The target was a DJ-1/PfpI domain-containing protein from Desulfovibrionales.

Target sequence: MAEKKAILLLAPELNLNAASEALDKLRKKAALLPNACKDGLEARAAALGAKTVDTSALTEQNEEAFLLLKGGEAELAAILEYADRRTLVVVAGADAVAFYGLAVNGKAGAVERAVSAEDIALTIATIADLPITAECTGGIVYQVMKNPNLKLDEIRKLKEALLRMESVIQRDNREPWDKHDCA

Starting minibinder sequence: GAELAELLRRMKNVLNRAPGVESRRERRELLREAEIVQRIFRRLRGSGSPDLQALRARFRILVQILEQ

This is the structural model for those sequences.
Amino acid sequence: MAEKKAILLLAPELNLNAASEALDKLRKKAALLPNACKDGLEARAAALGAKTVDTSALTEQNEEAFLLLKGGEAELAAILEYADRRTLVVVAGADAVAFYGLAVNGKAGAVERAVSAEDIALTIATIADLPITAECTGGIVYQVMKNPNLKLDEIRKLKEALLRMESVIQRDNREPWDKHDCA
Amino acid sequence: GAELAELLRRMKNVLNRAPGVESRRERRELLREAEIVQRIFRRLRGSGSPDLQALRARFRILVQILEQ
Repeated sequence: MAEKKAILLLAPELNLNAASEALDKLRKKAALLPNACKDGLEARAAALGAKTVDTSALTEQNEEAFLLLKGGEAELAAILEYADRRTLVVVAGADAVAFYGLAVNGKAGAVERAVSAEDIALTIATIADLPITAECTGGIVYQVMKNPNLKLDEIRKLKEALLRMESVIQRDNREPWDKHDCA
Repeated sequence: GAELAELLRRMKNVLNRAPGVESRRERRELLREAEIVQRIFRRLRGSGSPDLQALRARFRILVQILEQ
């Protein structure tokens, strides 16, 4: 089963509203954030484990969960050809940030909510199941997401985390004969 | 010890109630319980393991979802 993957393209000179085959494909099904502050987005992505690569790394053998590319329309075209139904594509352009693919509300159009780089990064991590740390201080941009199960999915993840914490506590509190667990 | 056990107990209660919350009153009550959990997290912040810090971050996301 293919794992979720997030790809962030930093394209500061790419106008997402311009006409081209790749941009038309993106806009047809993207949720767009025209009021996004992108300052610090690269640093936030790196903190979430993003690996900076070029398009040669866009292969079936690449198992990284979060890739970062820098470029423009050529890179966008390559990313869109590579992406599958389990891939989240985020494009930080000159005029907007676009969310496309996995769990994205393709009918959202332009979402006028003002967002920060922290909001974008947390939203990427939530969609792609990336590790969340205390440094993840933003809010989820629900308006770009189609996932009606967001509440249930987060409850599941929290229950799994809680079980891990409880199991550590139980192991520490076990009587000595229980510490070796008859596995 | 005791404060961590209380955190997990209260958090489990929130997680068990959250799927079934339908009314505005129920949501407000659940959010008040979640606030108690967040206060316990803040008291544990300086002594918490990386796992505890990650759990806090993920719980904050659930609270945001419940607030919308």

All structures and binding outcomes here are computed predictions, not measurements.

With Ala57Gly applied to the starting binder, predicted binding was about the same. Ala57, in helix 3, had rested against the target's Ile132, whereas glycine only grazed Ile132, Thr133 and Ala134. The binder's Arg58 gained a hydrogen bond to the backbone of target Leu130, perhaps offsetting the lost methyl group. The starting binder remained the template for further edits.

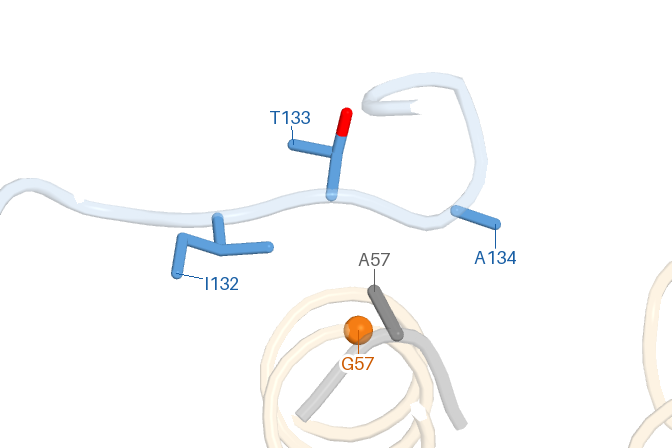
Ala57Gly beside target Ile132, Thr133 and Ala134, with the old side chain gray, the new one orange and target residues blue. Each close-up shows one of several predicted models, with close polar atoms joined by dashes; the description keeps to bonds found in a majority of the models.

The predicted outcome of Leu8Val with Leu52Asp was a gain in binding. In helix 1, Leu8 had only brushed the target, while the shorter valine settled against target Leu162 and Glu166. In helix 3, position 52 exchanged target Met165 for Trp177. The binder's Leu4 and Leu7 also reached Trp177, and its Gly1 backbone hydrogen-bonded to target Asp178. Either edit could have driven the gain, and both entered the template.

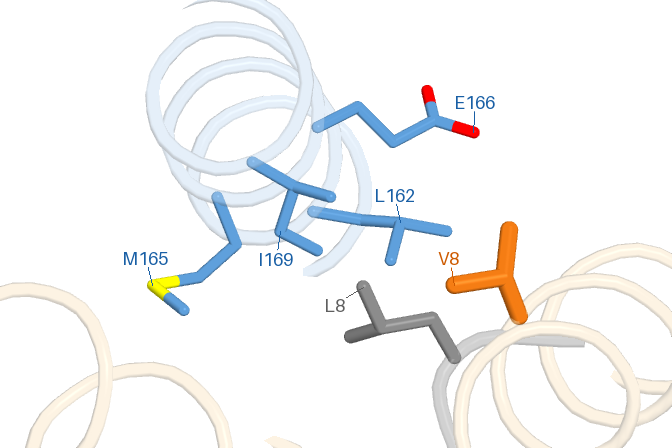
Leu8Val beside target Leu162, Met165, Glu166 and Ile169.

In comparison to the template, the binder carrying Ile65Ser showed a loss of predicted affinity. Near the end of helix 3, isoleucine had lain against target Leu150, Lys151 and Glu154. Serine touched Tyr142 and Lys151 instead, and the backbone hydrogen bonds from binder Ala18 and Pro19 to Lys151 disappeared. A small polar group probably could not fill this site, and the edit was dropped.

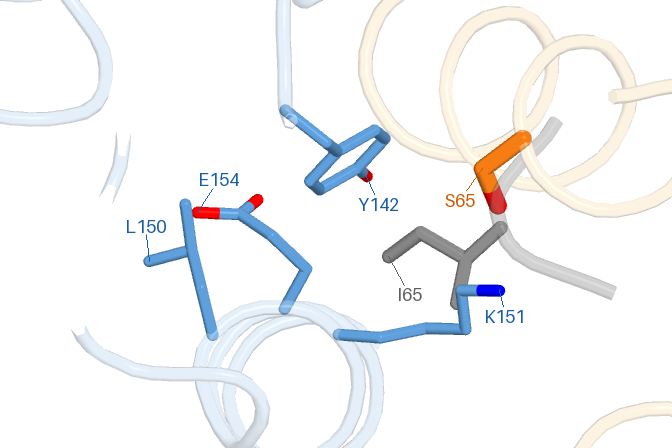
Ile65Ser beside target Tyr142, Leu150, Lys151 and Glu154.

For Val8Ala with Phe59Leu, the model gave severely impaired binding and no reliable placement of the binder. Val8 had contacted target Leu162 and Glu166, and Phe59, in helix 3, had covered target Leu158. Both edits removed nonpolar bulk, a plausible cause, although their effects could not be separated. Neither was kept.

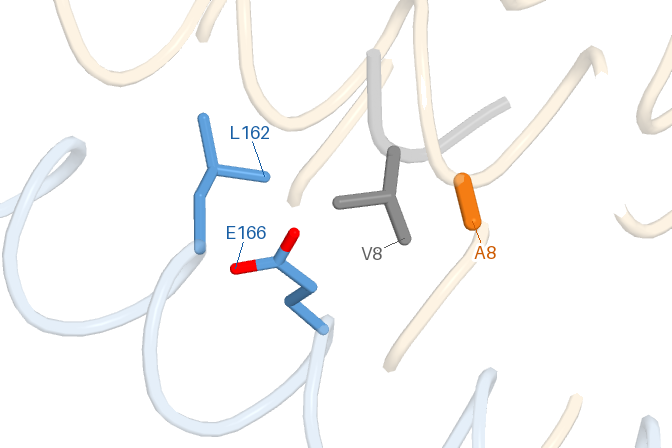
Val8Ala beside target Leu162 and Glu166.

The Arg58Val variant's predicted affinity fell sharply, and its position on the target became uncertain. Arg58 had stretched from helix 3 along target Ile132, Lys157 and Leu158 and formed a salt bridge with Glu154. Valine has neither that reach nor the charge, which apparently mattered more than any repulsion between arginine and Lys157. The template kept Arg58.

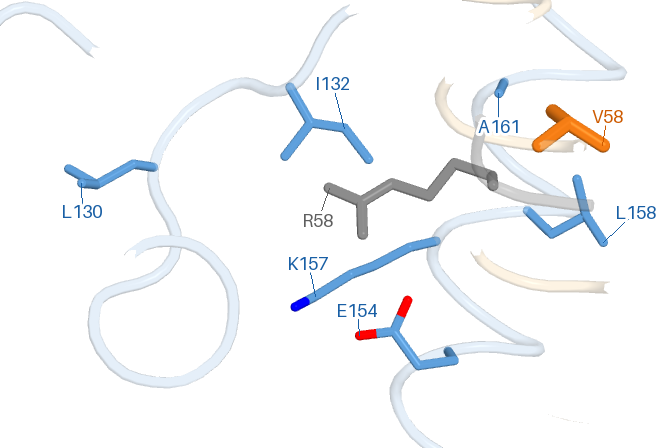
Arg58Val laid onto the earlier design's pose, near target Leu130, Ile132, Glu154, Lys157 and Leu158.

With Ala18Ile and Asp52Glu applied, binding was predicted to weaken. At the end of helix 1, isoleucine retained alanine's contact with target Ile155 but leaned on Lys151 without the backbone hydrogen bond. Glu52 left target Trp177 and merely skimmed Met165, while binder Gly1, Leu4 and Leu7 lost their hold on Trp177 and Asp178. Either set of losses might have been responsible, and the pair was discarded.

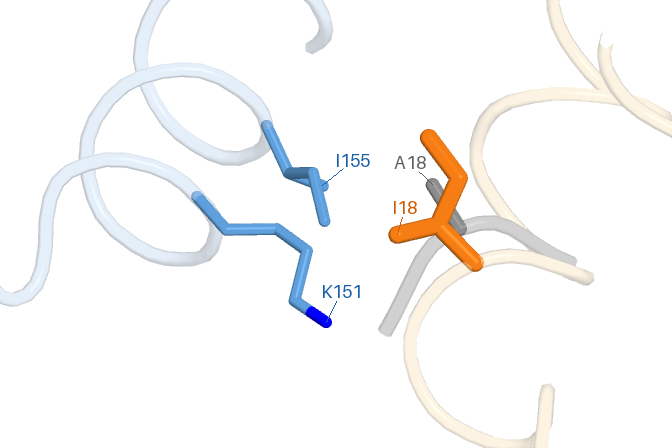
Ala18Ile beside target Lys151 and Ile155.

The computed outcome of Leu44Phe with Arg60Gln was a large loss of binding, with no dependable bound arrangement. Leu44, in a binder loop, had touched target Trp177 and Asp178. Arg60, in helix 3, had lain on target Thr137 and hydrogen-bonded to the backbone of Cys136 and Gly138. The shorter, neutral glutamine may have failed to span that gap, or phenylalanine may have crowded its neighbors. The template was unchanged.

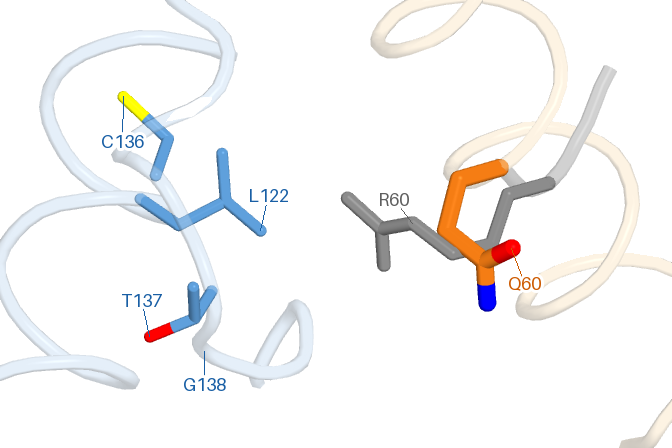
Arg60Gln near target Leu122, Cys136, Thr137 and Gly138.

Relative to the template, the binder carrying Lys12Ser and Arg60Val showed far lower predicted affinity and could not be placed with confidence. Lys12, in helix 1, had contacted target Leu162 and formed a salt bridge with Glu166, which serine cannot do. Valine likewise lacks arginine's side-chain hydrogen-bond donors. A second collapse on replacing Arg60 suggested that it mattered, though another edit accompanied it each time. Both edits were set aside.

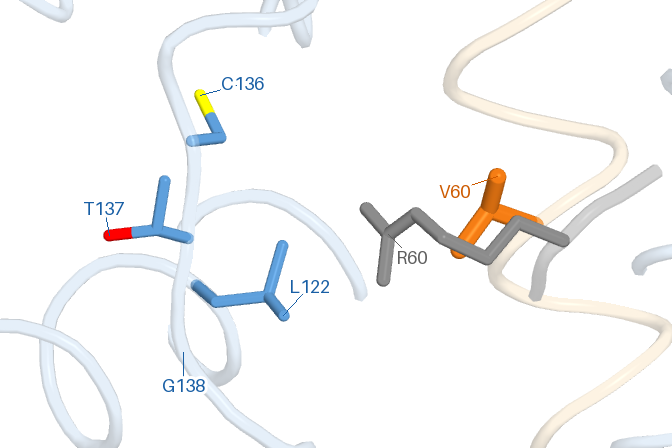
Arg60Val near target Leu122, Cys136, Thr137 and Gly138.

Modelling of Asp51Glu with Ala54Glu, both early in helix 3, indicated improved binding. Asp51 had paired with target Arg164 and touched Met165. The longer Glu51 gave up that salt bridge but lay across Arg164, Met165 and Val168. Position 54, previously just brushing target Ile132, now contacted Ala161 and took over the bridge to Arg164. Together they seemed to widen the interface while preserving the charge pair, and both joined the template.

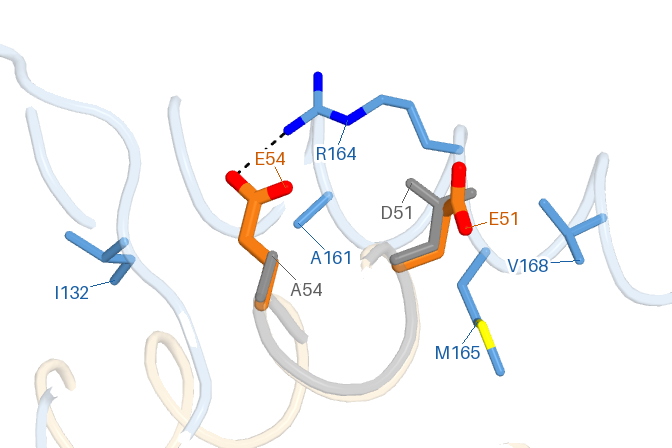
Asp51Glu and Ala54Glu near target Ile132, Ala161, Arg164, Met165 and Val168.

The predicted affinity of the design with Glu51Ser and Leu55Arg dropped steeply, leaving no trustworthy complex. Serine was probably too short to cover target Arg164, Met165 and Val168 as Glu51 had. Leu55, in helix 3, had nestled against target Ala161, Leu162 and Met165, a nonpolar patch where burying arginine's charge would be costly. Neither edit was carried forward.

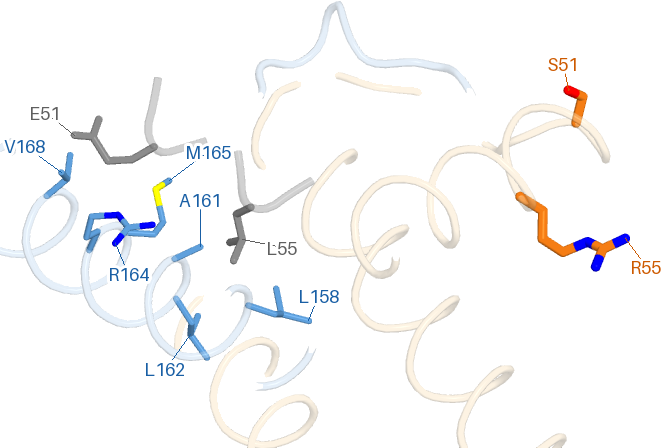
Leu55Arg and Glu51Ser laid onto the earlier design's pose, near target Ala161, Leu162, Arg164, Met165 and Val168.

With Lys12Asn and Arg42Asp applied, expected binding was reduced. Asn12 lost the salt bridge to target Glu166 and scarcely reached Leu162. Position 42, in helix 2, made no consistent target contact before or after. Losing the lysine was thus the likelier cause, in keeping with the Lys12Ser design, although an indirect effect of the charge reversal at 42 remained possible. The template stood.

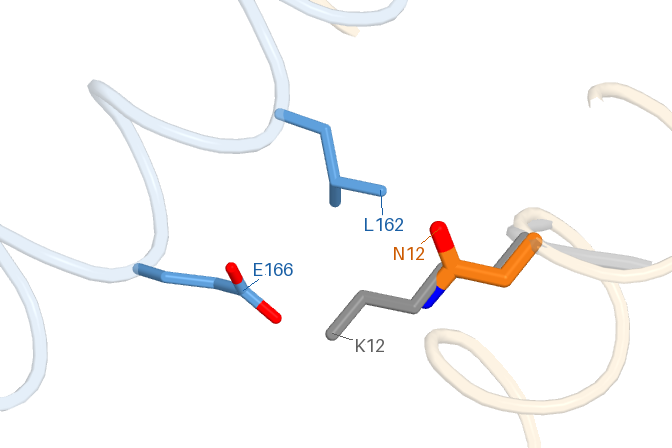
Lys12Asn beside target Leu162 and Glu166.

The predicted result of Arg43Tyr with Leu55Met was a loss of binding. In helix 2, Arg43 had made no lasting target contact, whereas Tyr43 touched target His180 and hydrogen-bonded to it through its own backbone. Met55 kept target Leu162 and Met165 but traded Ala161 for Trp177. Branched leucine may have fitted better, but the contacts did not clearly explain the decline. Neither edit was retained.

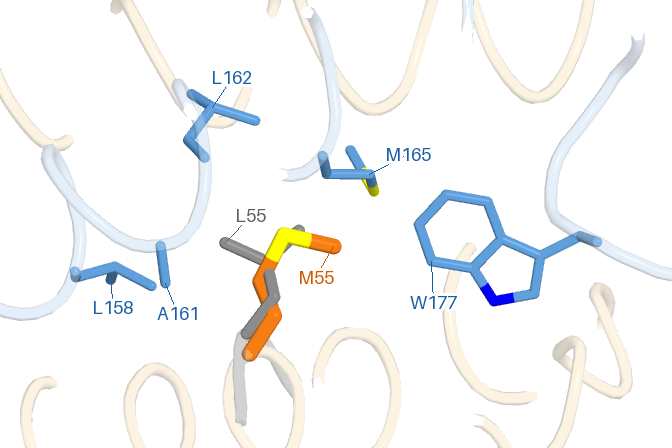
Leu55Met near target Leu158, Ala161, Leu162, Met165 and Trp177.

Compared with the template, the binder carrying Glu54Met and Phe59Tyr showed a large loss of predicted affinity. Met54 gave up target Ala161 and the Arg164 salt bridge for a glancing contact with Ile132, and binder Glu51 came away from target Met165 and Val168. Tyr59 still covered target Leu158. The contacts pointed toward position 54, though a cost from tyrosine's polar hydroxyl could not be excluded. Both edits were dropped.

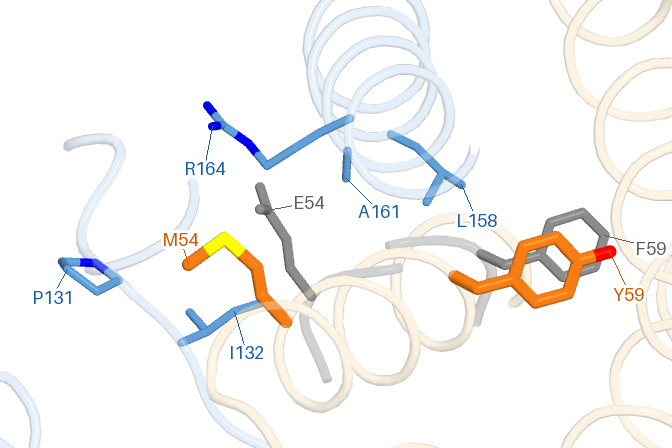
Glu54Met and Phe59Tyr near target Ile132, Leu158, Ala161 and Arg164.

For Glu3Gln with Met11Phe, both in helix 1, the model predicted impaired binding. Position 3 had no regular contact with the target in either form. Phe11 added target Leu158 to methionine's contact with Leu162, but binder Leu15 lost target Ile155. The rigid ring may have disturbed the packing a turn further along the helix. The template stayed as it was.

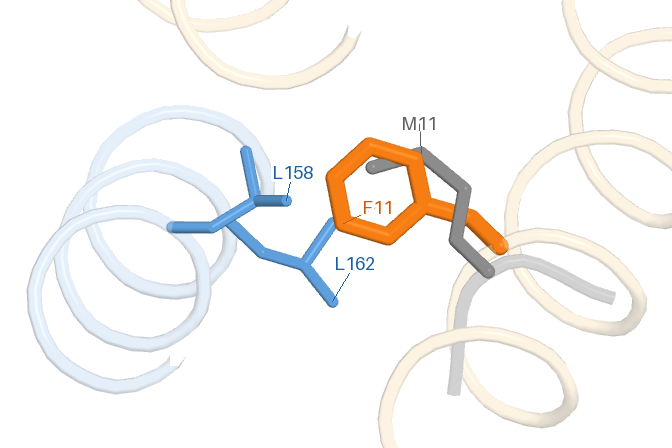
Met11Phe beside target Leu158 and Leu162.

The Gln53Ser variant's predicted affinity increased. In helix 3, glutamine had rested on target Thr133 and Ala134. Serine kept Thr133 and hydrogen-bonded to the Ala134 backbone through both its hydroxyl and its own backbone, while binder Ala57 also reached Thr133. The smaller side chain probably let this target loop sit closer. This design became the template.

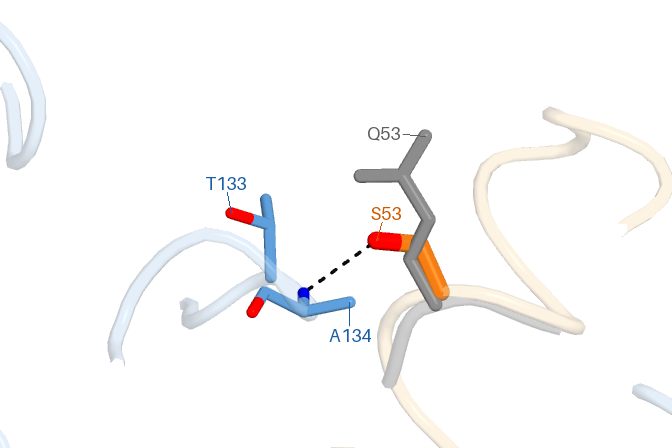
Gln53Ser beside target Thr133 and Ala134.

With Ala18Asp applied, binding was predicted to be weaker. Alanine had touched target Ile155 and made a backbone hydrogen bond to Lys151, but aspartate held no stable contact and the binder shifted. Binder Glu29 gained a salt bridge with target Arg156, while Leu4 lost target Ile169 and Val8 lost Leu162 and Glu166. Taken with the Ala18Ile design, this suggested a site suited to a small, uncharged residue. The edit was not kept.

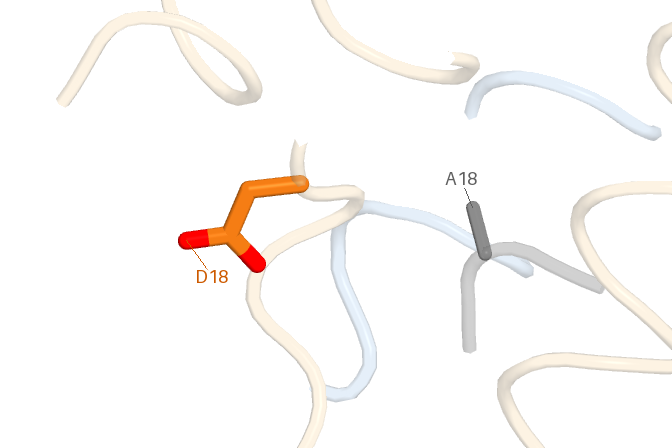
Ala18Asp with the old binder laid onto the new pose, and no target residue close enough to be drawn.

The best design overall carried Leu8Val, Asp51Glu, Leu52Asp, Gln53Ser and Ala54Glu. It had a confidently modelled interface and far better predicted binding than the starting binder.

Final sequence: GAELAELVRRMKNVLNRAPGVESRRERRELLREAEIVQRIFRRLRGSGSPEDSELRARFRILVQILEQ

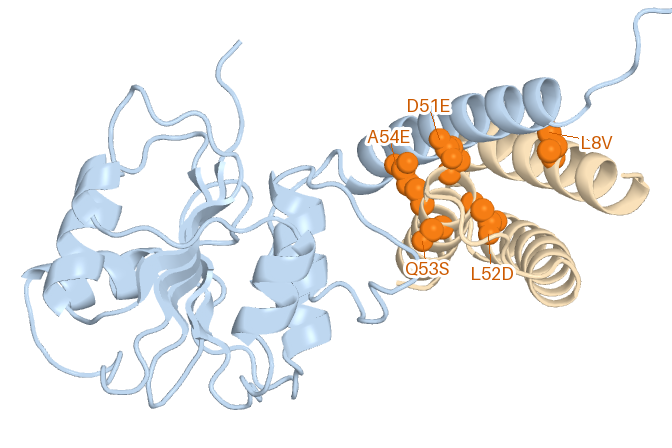
The final complex, with the target pale blue, the binder pale orange and side chains that differ from the start as orange spheres.

For this target, the predictions favored nonpolar side chains from binder helices 1 and 3 along the target helix running from Leu150 to Ile169. Val8, Met11, Leu55, Phe59 and Ile65 filled this role, supported by the unedited Leu4, Leu15, Ile61 and Leu62. Around them, long charged binder residues suited the target's opposite charges: Arg58 with Glu154, Lys12 with Glu166 and Glu54 with Arg164, with Glu51 packing alongside. The target loop from Ala134 to Ile140 offered backbone hydrogen bonds, taken up by a small serine at binder position 53 and by the longer Arg60 and Gln64.

Single edits gave the clearest evidence, favoring Ser53 and arguing against shortening Arg58, making position 65 small and polar, or placing an acid at 18. Paired edits argued more tentatively against replacing Lys12, Glu54 or Arg60, putting charge at 55, or adding an aromatic ring at 11. Contacts from target Trp177 onward seemed a poor goal in themselves, since they were absent from the final interface, where binder Asp52 lay against target Met165.